Interviewer: A tyrosine on one of the target's strands sits where the nanobody's CDR1 and CDR2 loops meet. The target is a bacterial DUF6883 domain-containing protein, with this sequence: MLLPADARIAPEKITDYLLRPRDEHDKSRFLALAGYTVRDANRLEQDIRMQLLPLAAVHAGEDRYGWRYIIRGRLTGPNGRALSVLSVWMTEKATGVTKFITLYSDR

The starting nanobody is: QVQLVESGGALVQPGGSLRLSCAASGFTSSFDDDHWYRQAPGKEREWVAGILSWLGIIKYEDSVKGRFTISRDDARNTVYLQMNSLKPEDTAVYYCAKEVHYDDSHPYEYWGQGTQVTVSS

Predicted structure:
């Protein structure tokens, strides 16, 4: 199935989480392999929207807050390197809004 | 208000088994990842096992594969680590951790206080 093309990718998810260095569960070093830095927030958001969101989504589960979906794919960054990525999306039951939650390396 | 409490750490002989528990309270989200970490004296904390609850995906650090099993009991809000074939190098303080995702910002990380596992003759 395909998720809505207007799914929400919150700017704070990009700047305050994905690109922010963290001691544990750090995403920023993984994304840096493809050339993403803190200056590339808009690029990363666009790349997730253009390269991952259009791919086939798999229903991954449901709870009282929403339906979860995975999209596996490749994310090509500013330095031309592609990363294998598992992205997680949710459709909230309360609002019907589909939104980006997180991503993992899909080694 | 939110709390993780580990239990089950003990002194055990090499080759023995232990089951660690991580009781969670005060959490209202079900979009979370559950992990076990450990820290041996003089070493950096290292990741041991994780459940990506959303997918039922379970991952292990290579040195514990086949010996440790992570699991979750949703009815009791408890995460377990079954540790078999224990070795002296498994001696460490074991921590459970929960990473909870919000709609629009970074996830919150929560940690327990740790439980001591000692594998010695």
């Amino acid at each position: 199935m395909l998720l809505p093309a207007d799914a929400r990718i919150a700017p704070e998810k990009i700047t305050d989480y994905l690109l922010r260095p963290r001691d544990e569960h750090d995403k920023s070093r993984f994304l840096a392999l493809a050339g993403y830095t803190v200056r590339d927030a808009n690029r990363l958001e666009q790349d997730i929207r253009m390269q991952l969101l259009p791919l086939a989504a798999v229903h991954a589960g449901e709870d009282r807050y929403g339906w979860r979906y995975i999209i596996r794919g490749r994310l090509t960054g500013p330095n031309g390197r592609a990363l294998s990525v598992l992205s997680v999306w949710m459709t909230e039951k309360a609002t019907g809004v589909t939104k980006f939650i997180t991503l993992y390396s899909d080694r | 208000q939110v709390q993780l409490v580990e239990s089950g750490g003990a002194l055990v002989q090499p080759g023995g088994s232990l089951r660690l528990s991580c009781a969670a309270s005060g959490f209202t989200s079900s979009f979370d990842d559950d992990h076990w970490y450990r820290q041996a004296p003089g070493k950096e904390r290292e990741w041991v096992a994780g459940i990506l609850s959303w997918l039922g995906i379970i991952k292990y650090e290579d040195s514990v594969k086949g010996r440790f099993t992570i699991s979750r009991d949703d009815a009791r809000n408890t995460v377990y680590l079954q540790m078999n074939s224990l070795k002296p190098e498994d001696t460490a303080v074991y921590y459970c951790a929960k990473e909870v995702h919000y709609d629009d910002s970074h996830p919150y990380e929560y940690w327990g206080q740790g439980t001591q596992v000692t594998v010695s003759s």

Numbering runs sequentially along each chain, with no antibody scheme. What are the comparisons based on?

Designer: The structures and outcomes are all computed, and no experiment backs them. That tyrosine is the target's Tyr104.

Interviewer: The first step pairs F31P in CDR1 with D104L in CDR3. Phe31 rests against the target's Asp63, Arg68 and Met90, while Asp104 touches target Ala10 and forms a salt bridge with Arg8. What happens?

Designer: The pair is predicted to be deleterious, so the starting design remains the incumbent, the best so far. No reliable bound arrangement emerges. Losing an aromatic ring, constraining the backbone or removing a charge could each be responsible.

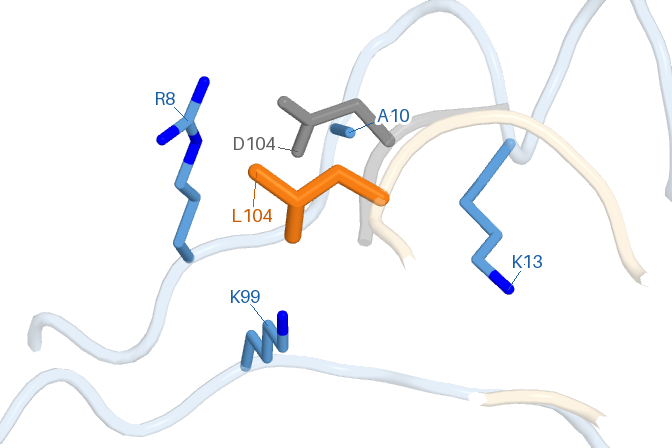
D104L near target Arg8, Ala10, Lys13 and Lys99, with the old side chain gray, the new one orange and target residues blue. Each close-up shows one of several predicted models, with close polar atoms joined by dashes; the description keeps to bonds found in a majority of the models.

Interviewer: E99S shortens a CDR3 glutamate that pairs with target Arg22 and leans on His25. How does it fare?

Designer: It is expected to be a weaker binder and is dropped. The nanobody cannot be placed with confidence, perhaps because serine has neither the reach nor the charge for that target loop.

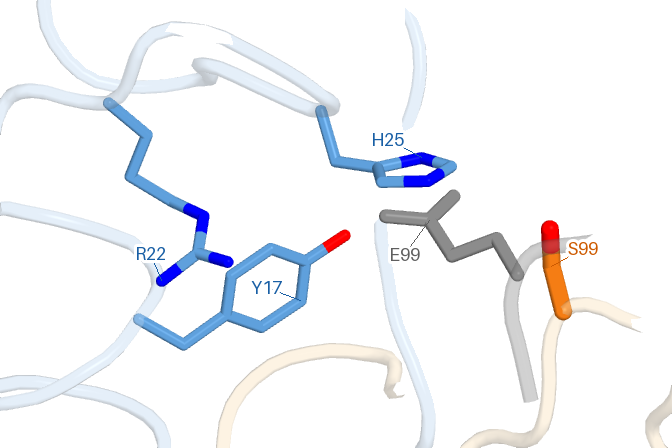
E99S with target Tyr17, Arg22 and His25.

Interviewer: What about H106A? This CDR3 histidine only grazes Asp16 and Tyr17 on a target helix.

Designer: That mutation is predicted to be beneficial and joins the incumbent. Ala106 settles against target Tyr17, although binder Ser30 loses its packing against target Asp63. A methyl group probably fits beside the helix more easily than an imidazole.

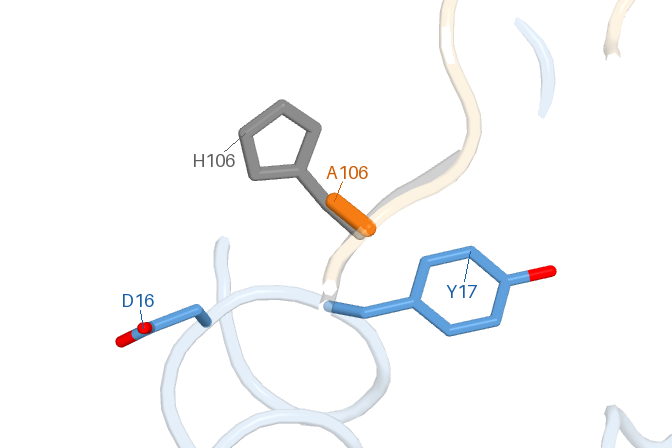
H106A beside target Asp16 and Tyr17.

Interviewer: E99W puts a large ring where the glutamate meets target Arg22 and His25. What is the result?

Designer: It is predicted to be deleterious, so Glu99 stays. Tryptophan contacts target Glu24 and His25 but cannot form the salt bridge. Since both a small and a large replacement lose, an acid seems to suit this position.

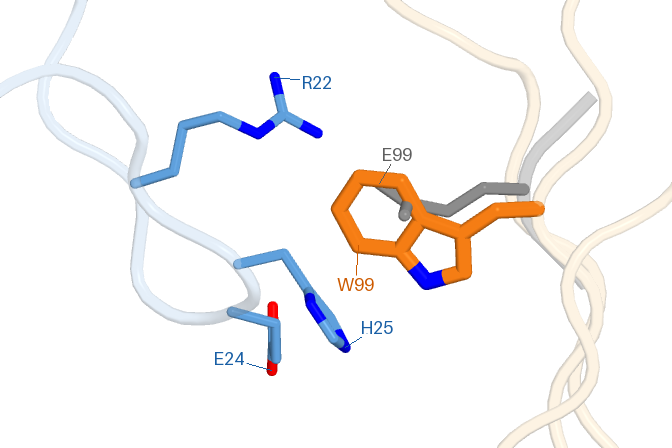
E99W with target Arg22, Glu24 and His25.

Interviewer: In CDR2, L52V trims a leucine lying against target Tyr104. Does that matter?

Designer: The variant is expected to be a stronger binder and becomes the incumbent. Valine keeps the tyrosine contact and binder Ile57 now joins it, while binder Leu55 leaves target Leu86. A compact, beta-branched side chain may fit better against the ring.

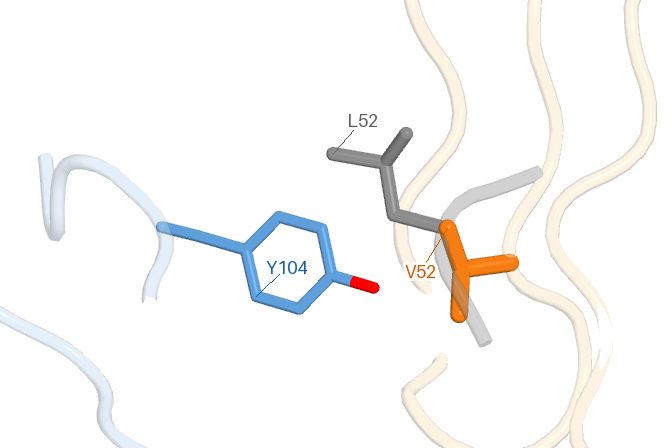
L52V beside target Tyr104.

Interviewer: Nearby, Trp54 touches the target's Ala60, Arg68 and Val88. What does W54F do?

Designer: Here it is predicted to be deleterious and is not kept. Phenylalanine retains Ala60 and Arg68 but misses Val88, and binder Leu55 and Ile57 both lose target Tyr104. In this background, the smaller ring seems to loosen the packing of CDR2.

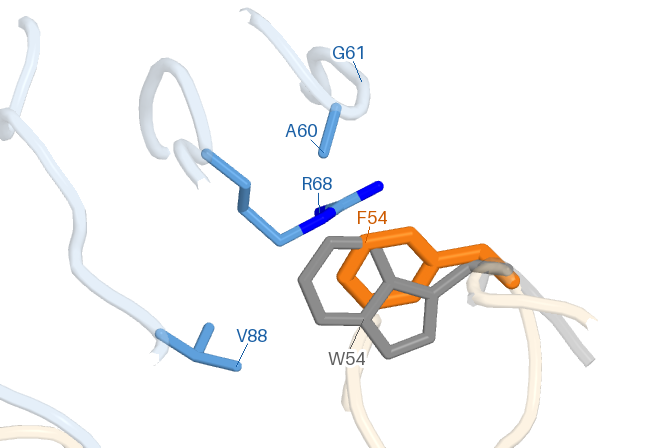
W54F with target Ala60, Gly61, Arg68 and Val88.

Interviewer: Binder Phe31 now lies along target Gly61, Glu62, Asp63 and Arg68. How does F31R compare?

Designer: It is expected to be a weaker binder, so phenylalanine stays. Arginine forms a salt bridge with target Asp63 and touches Met90, while binder Trp54 trades target Ala60 for Ile101, Thr102 and Tyr104. The new charge pair apparently cannot replace nonpolar packing near target Arg68.

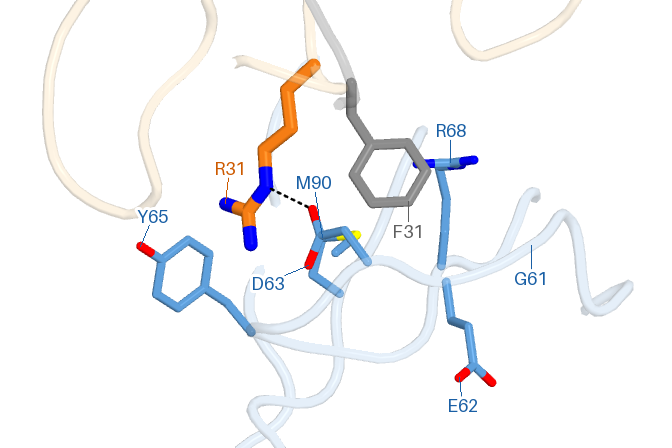
F31R among target Gly61, Glu62, Asp63, Tyr65, Arg68 and Met90.

Interviewer: The next step combines D33I and E109Y. Asp33 in CDR1 hydrogen-bonds to target Tyr104, and Glu109 in CDR3 pairs with target Arg22 while sitting near the like-charged Glu24. What follows?

Designer: Together they are predicted to be deleterious, and neither is kept. Ile33 only brushes Tyr104, and Tyr109 scarcely reaches target Arg22 and His25. Salt bridges from binder Glu99 to Arg22 and binder Arg45 to Glu24 also disappear. Reduced charge pairing may be the cost, but neither mutation can be blamed alone.

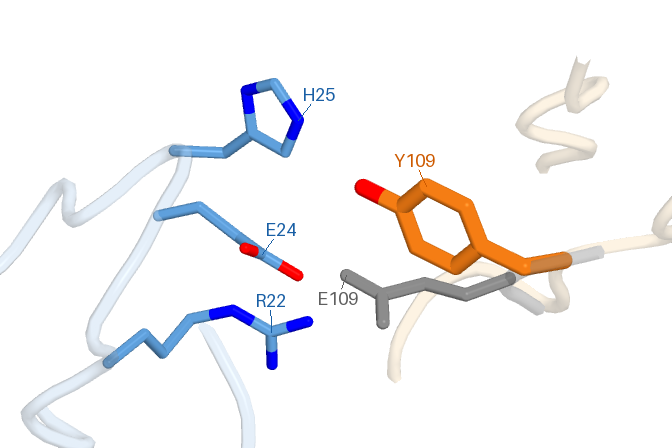
E109Y with target Arg22, Glu24 and His25.

Interviewer: D104Q removes a charge. The binder's aspartate now pairs with target Arg8 and Lys99, touches Ala10 and shares a backbone hydrogen bond with Lys13. What is predicted?

Designer: It is predicted to be neutral, leaving the incumbent in place. Glutamine makes only glancing contacts there, which suggests those salt bridges add little net benefit, as is common near solvent.

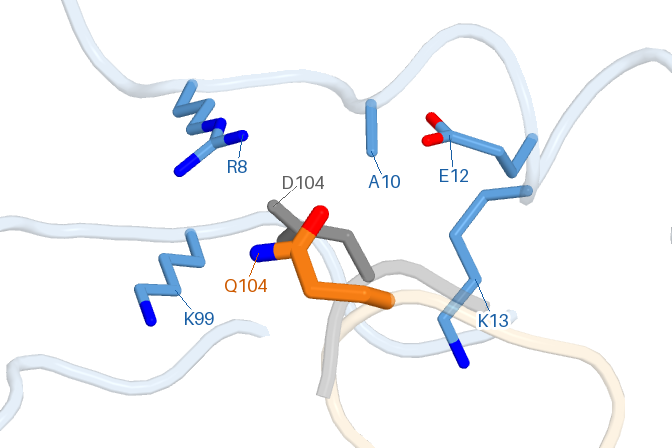
D104Q near target Arg8, Ala10, Glu12, Lys13 and Lys99.

Interviewer: And F31I, replacing the ring that lies along target Gly61 to Asp63 and Arg68?

Designer: Binding is expected to be about the same, and Phe31 is retained. Isoleucine contacts target Arg68 and Ile101, and binder Ser30 gains a backbone hydrogen bond to Asp63. Set beside arginine, this suggests that hydrophobic bulk matters more than aromaticity.

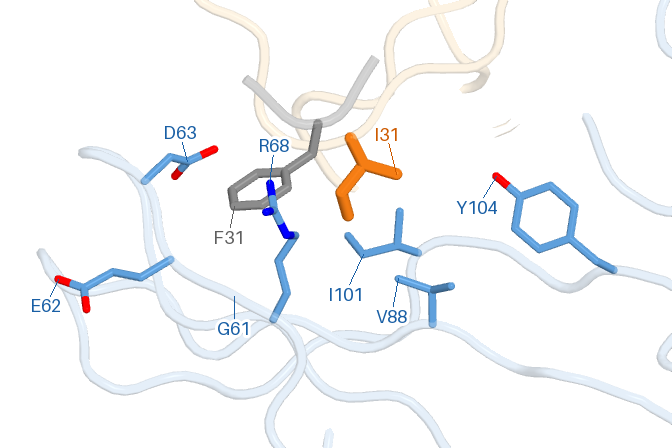
F31I with target Gly61, Glu62, Asp63, Arg68 and Ile101.

Interviewer: V52E places an acid where valine meets target Tyr104. How does that go?

Designer: It is expected to be a far weaker binder and is discarded. Glutamate still touches the tyrosine, but binder Ile57 no longer does, and binder Arg45 loses its bridge to target Glu24. The likely penalty is burying a charge without a partner.

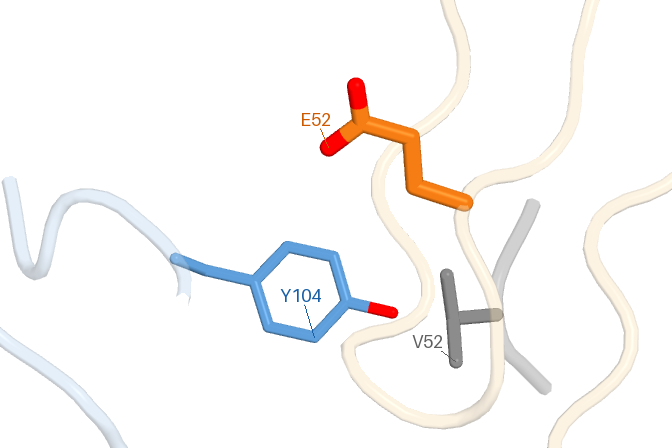
V52E beside target Tyr104.

Interviewer: Binder Leu55 also rests on target Tyr104. What about L55Y?

Designer: It is predicted to be deleterious, so leucine stays. The new ring reaches target Ile70, Arg72 and Leu86 and hydrogen-bonds to Arg72. Those added contacts do not explain the loss, though the ring may be too bulky.

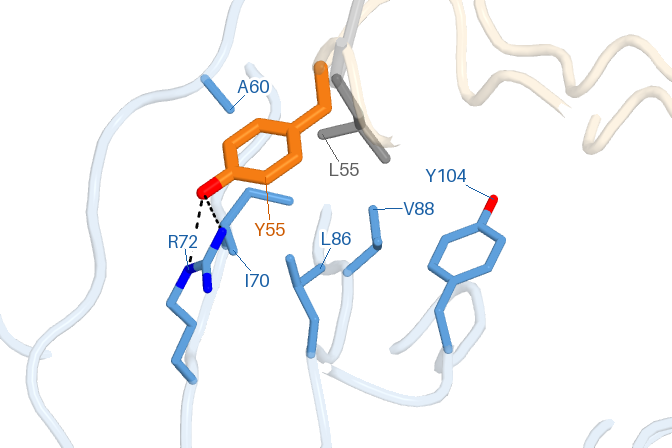
L55Y with target Ile70, Arg72, Leu86 and Tyr104.

Interviewer: V52I adds a carbon to the valine against target Tyr104. Any effect?

Designer: It is predicted to be neutral, and the incumbent keeps valine. Isoleucine holds the tyrosine contact while binder Ile57 loses it, so either beta-branched residue appears to suit.

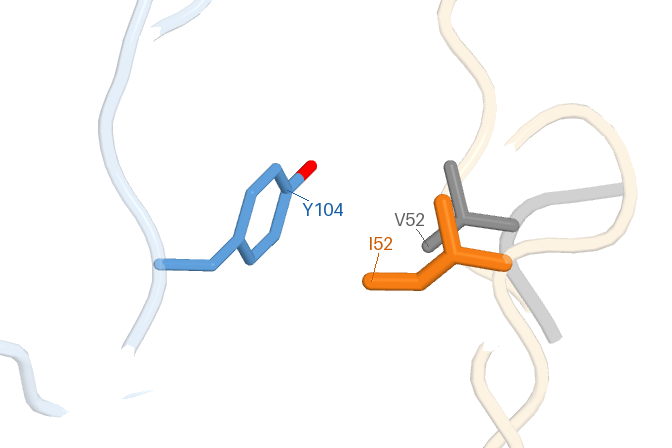
V52I beside target Tyr104.

Interviewer: In CDR3, Asp103 makes a backbone hydrogen bond to target Lys13. What does D103P bring?

Designer: It is predicted to be beneficial and is carried forward. Proline nestles against the target's Met90, Lys99 and Ile101, and binder Ala106 gains target Asp16. Its nonpolar ring probably suits that patch better than a carboxylate, and it may also steady the loop.

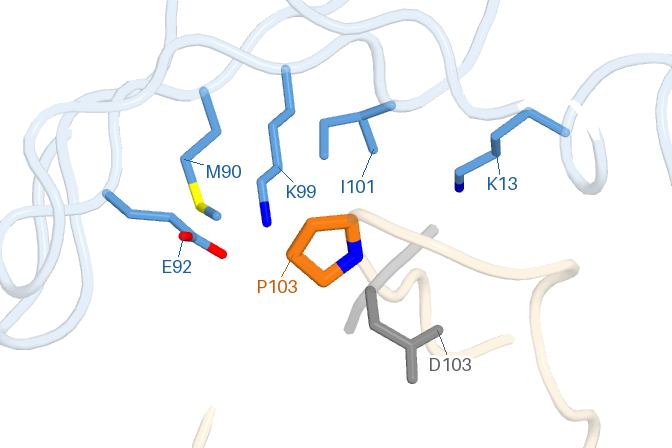
D103P with target Lys13, Met90, Glu92, Lys99 and Ile101.

Interviewer: P107D makes the opposite exchange, at a CDR3 proline lying on target Tyr17. How does it compare?

Designer: This variant is expected to be a weaker binder, so Pro107 remains. Aspartate still touches Tyr17 and forms a salt bridge with target Lys13, but binder Ser105 loses its backbone hydrogen bond to that lysine. Proline may hold a loop shape worth more than the added charge pair.

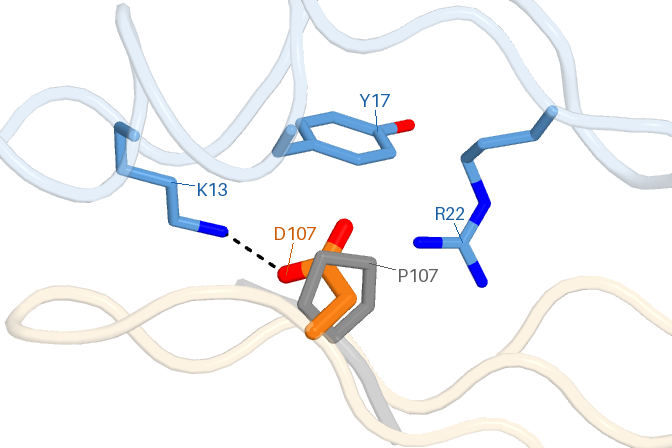
P107D with target Lys13, Tyr17 and Arg22.

Interviewer: Binder Leu55 now spans target Ile70 and Tyr104. What happens with L55V?

Designer: The mutation is predicted to be neutral and is not adopted. Valine keeps only Ile70, so reaching the tyrosine from here seems optional.

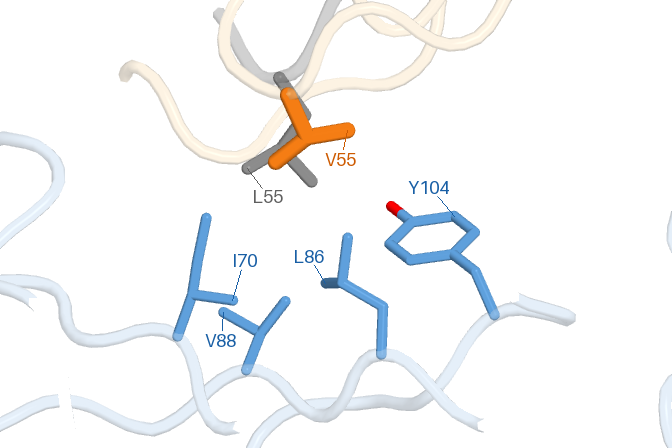
L55V with target Ile70, Leu86, Val88 and Tyr104.

Interviewer: D33T changes the aspartate that touches and hydrogen-bonds to target Tyr104. What is the outcome?

Designer: Similar binding is expected, and the incumbent stands. Threonine hardly reaches the tyrosine, while binder Trp47 picks up target His25. The hydrogen bond looks dispensable.

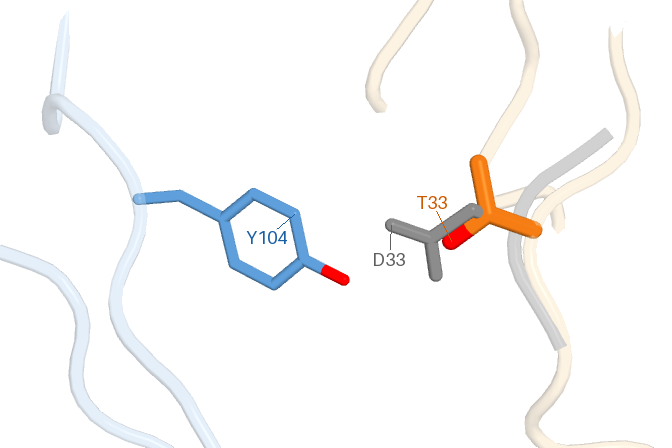
D33T beside target Tyr104.

Interviewer: Now D33P comes with W54F. Asp33 has that bond to target Tyr104, and Trp54 lies against target Ala60, Arg68 and Val88. How does the pair do?

Designer: It is predicted to be beneficial, and both mutations enter the incumbent. Pro33 only skims Tyr104, while Phe54 contacts target Ala60, Ile70 and Val88. Binder Glu99 loses its bridge to target Arg22, and binder Glu109 is no longer close to target Glu24. Since W54F alone loses in an earlier background, proline may help the smaller ring seat differently. But Pro103 is also present now, and no variant isolates the cause.

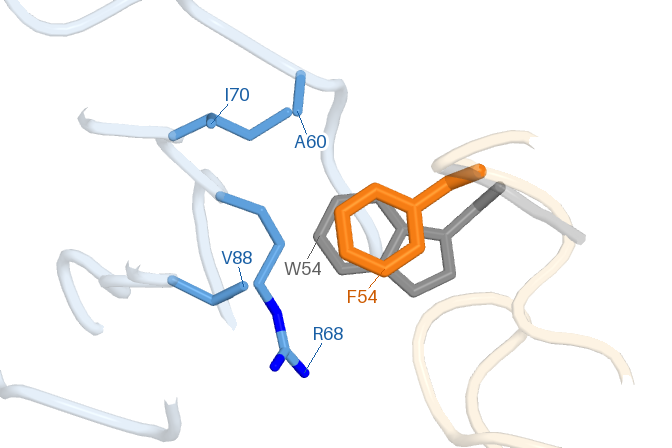
W54F with target Ala60, Arg68, Ile70 and Val88.

Interviewer: What does V52I do in this background, where valine still meets target Tyr104?

Designer: Again it is predicted to be neutral, so valine stays. Isoleucine keeps the contact, and binder Pro103 gains target Glu92. There seems to be room for the extra carbon but no reward for it.

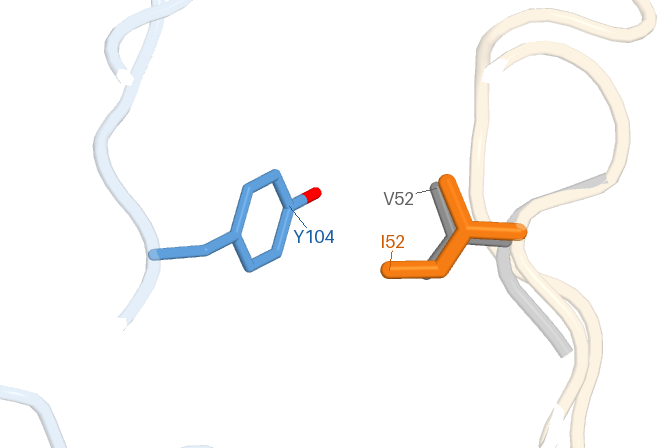
V52I beside target Tyr104.

Interviewer: Which design ranks highest overall?

Designer: The one carrying D33P, L52V, W54F, D103P and H106A. It has a confidently modelled interface and is expected to be a far stronger binder than the start. Its sequence is: QVQLVESGGALVQPGGSLRLSCAASGFTSSFDPDHWYRQAPGKEREWVAGIVSFLGIIKYEDSVKGRFTISRDDARNTVYLQMNSLKPEDTAVYYCAKEVHYPDSAPYEYWGQGTQVTVSS

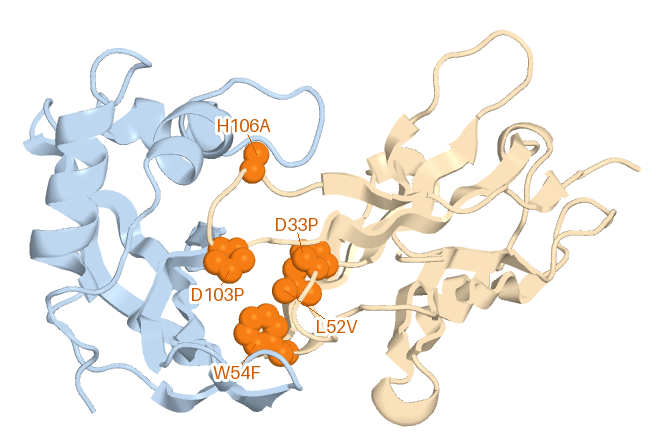
The whole final complex, with the target pale blue, the binder pale orange and side chains that differ from the start as orange spheres.

Interviewer: So what does this target want from a binder?

Designer: The predictions favor fitted nonpolar side chains over its strands. On the binder, that means phenylalanine or isoleucine at 31 near target Arg68, valine or isoleucine at 52 against target Tyr104, and leucine or valine at 55 beside target Ile70. Position 54 carries an aromatic ring, with phenylalanine favored only in the design that also has Pro33.

In CDR3, they favor proline at 103 against target Met90 and Ile101, with alanine at 106 and proline at 107 against target Tyr17. The target's His25 loop takes polar partners: binder His35, Tyr37, Glu99 and Glu109. Glutamate is preferred at 99, although its salt bridge is absent from the best design.

They disfavor arginine at 31, tyrosine at 55, aspartate at 107 and, above all, glutamate at 52. At 31, 55 and 107, a new salt bridge or hydrogen bond is not predicted to make up for replacing a nonpolar side chain that already fits.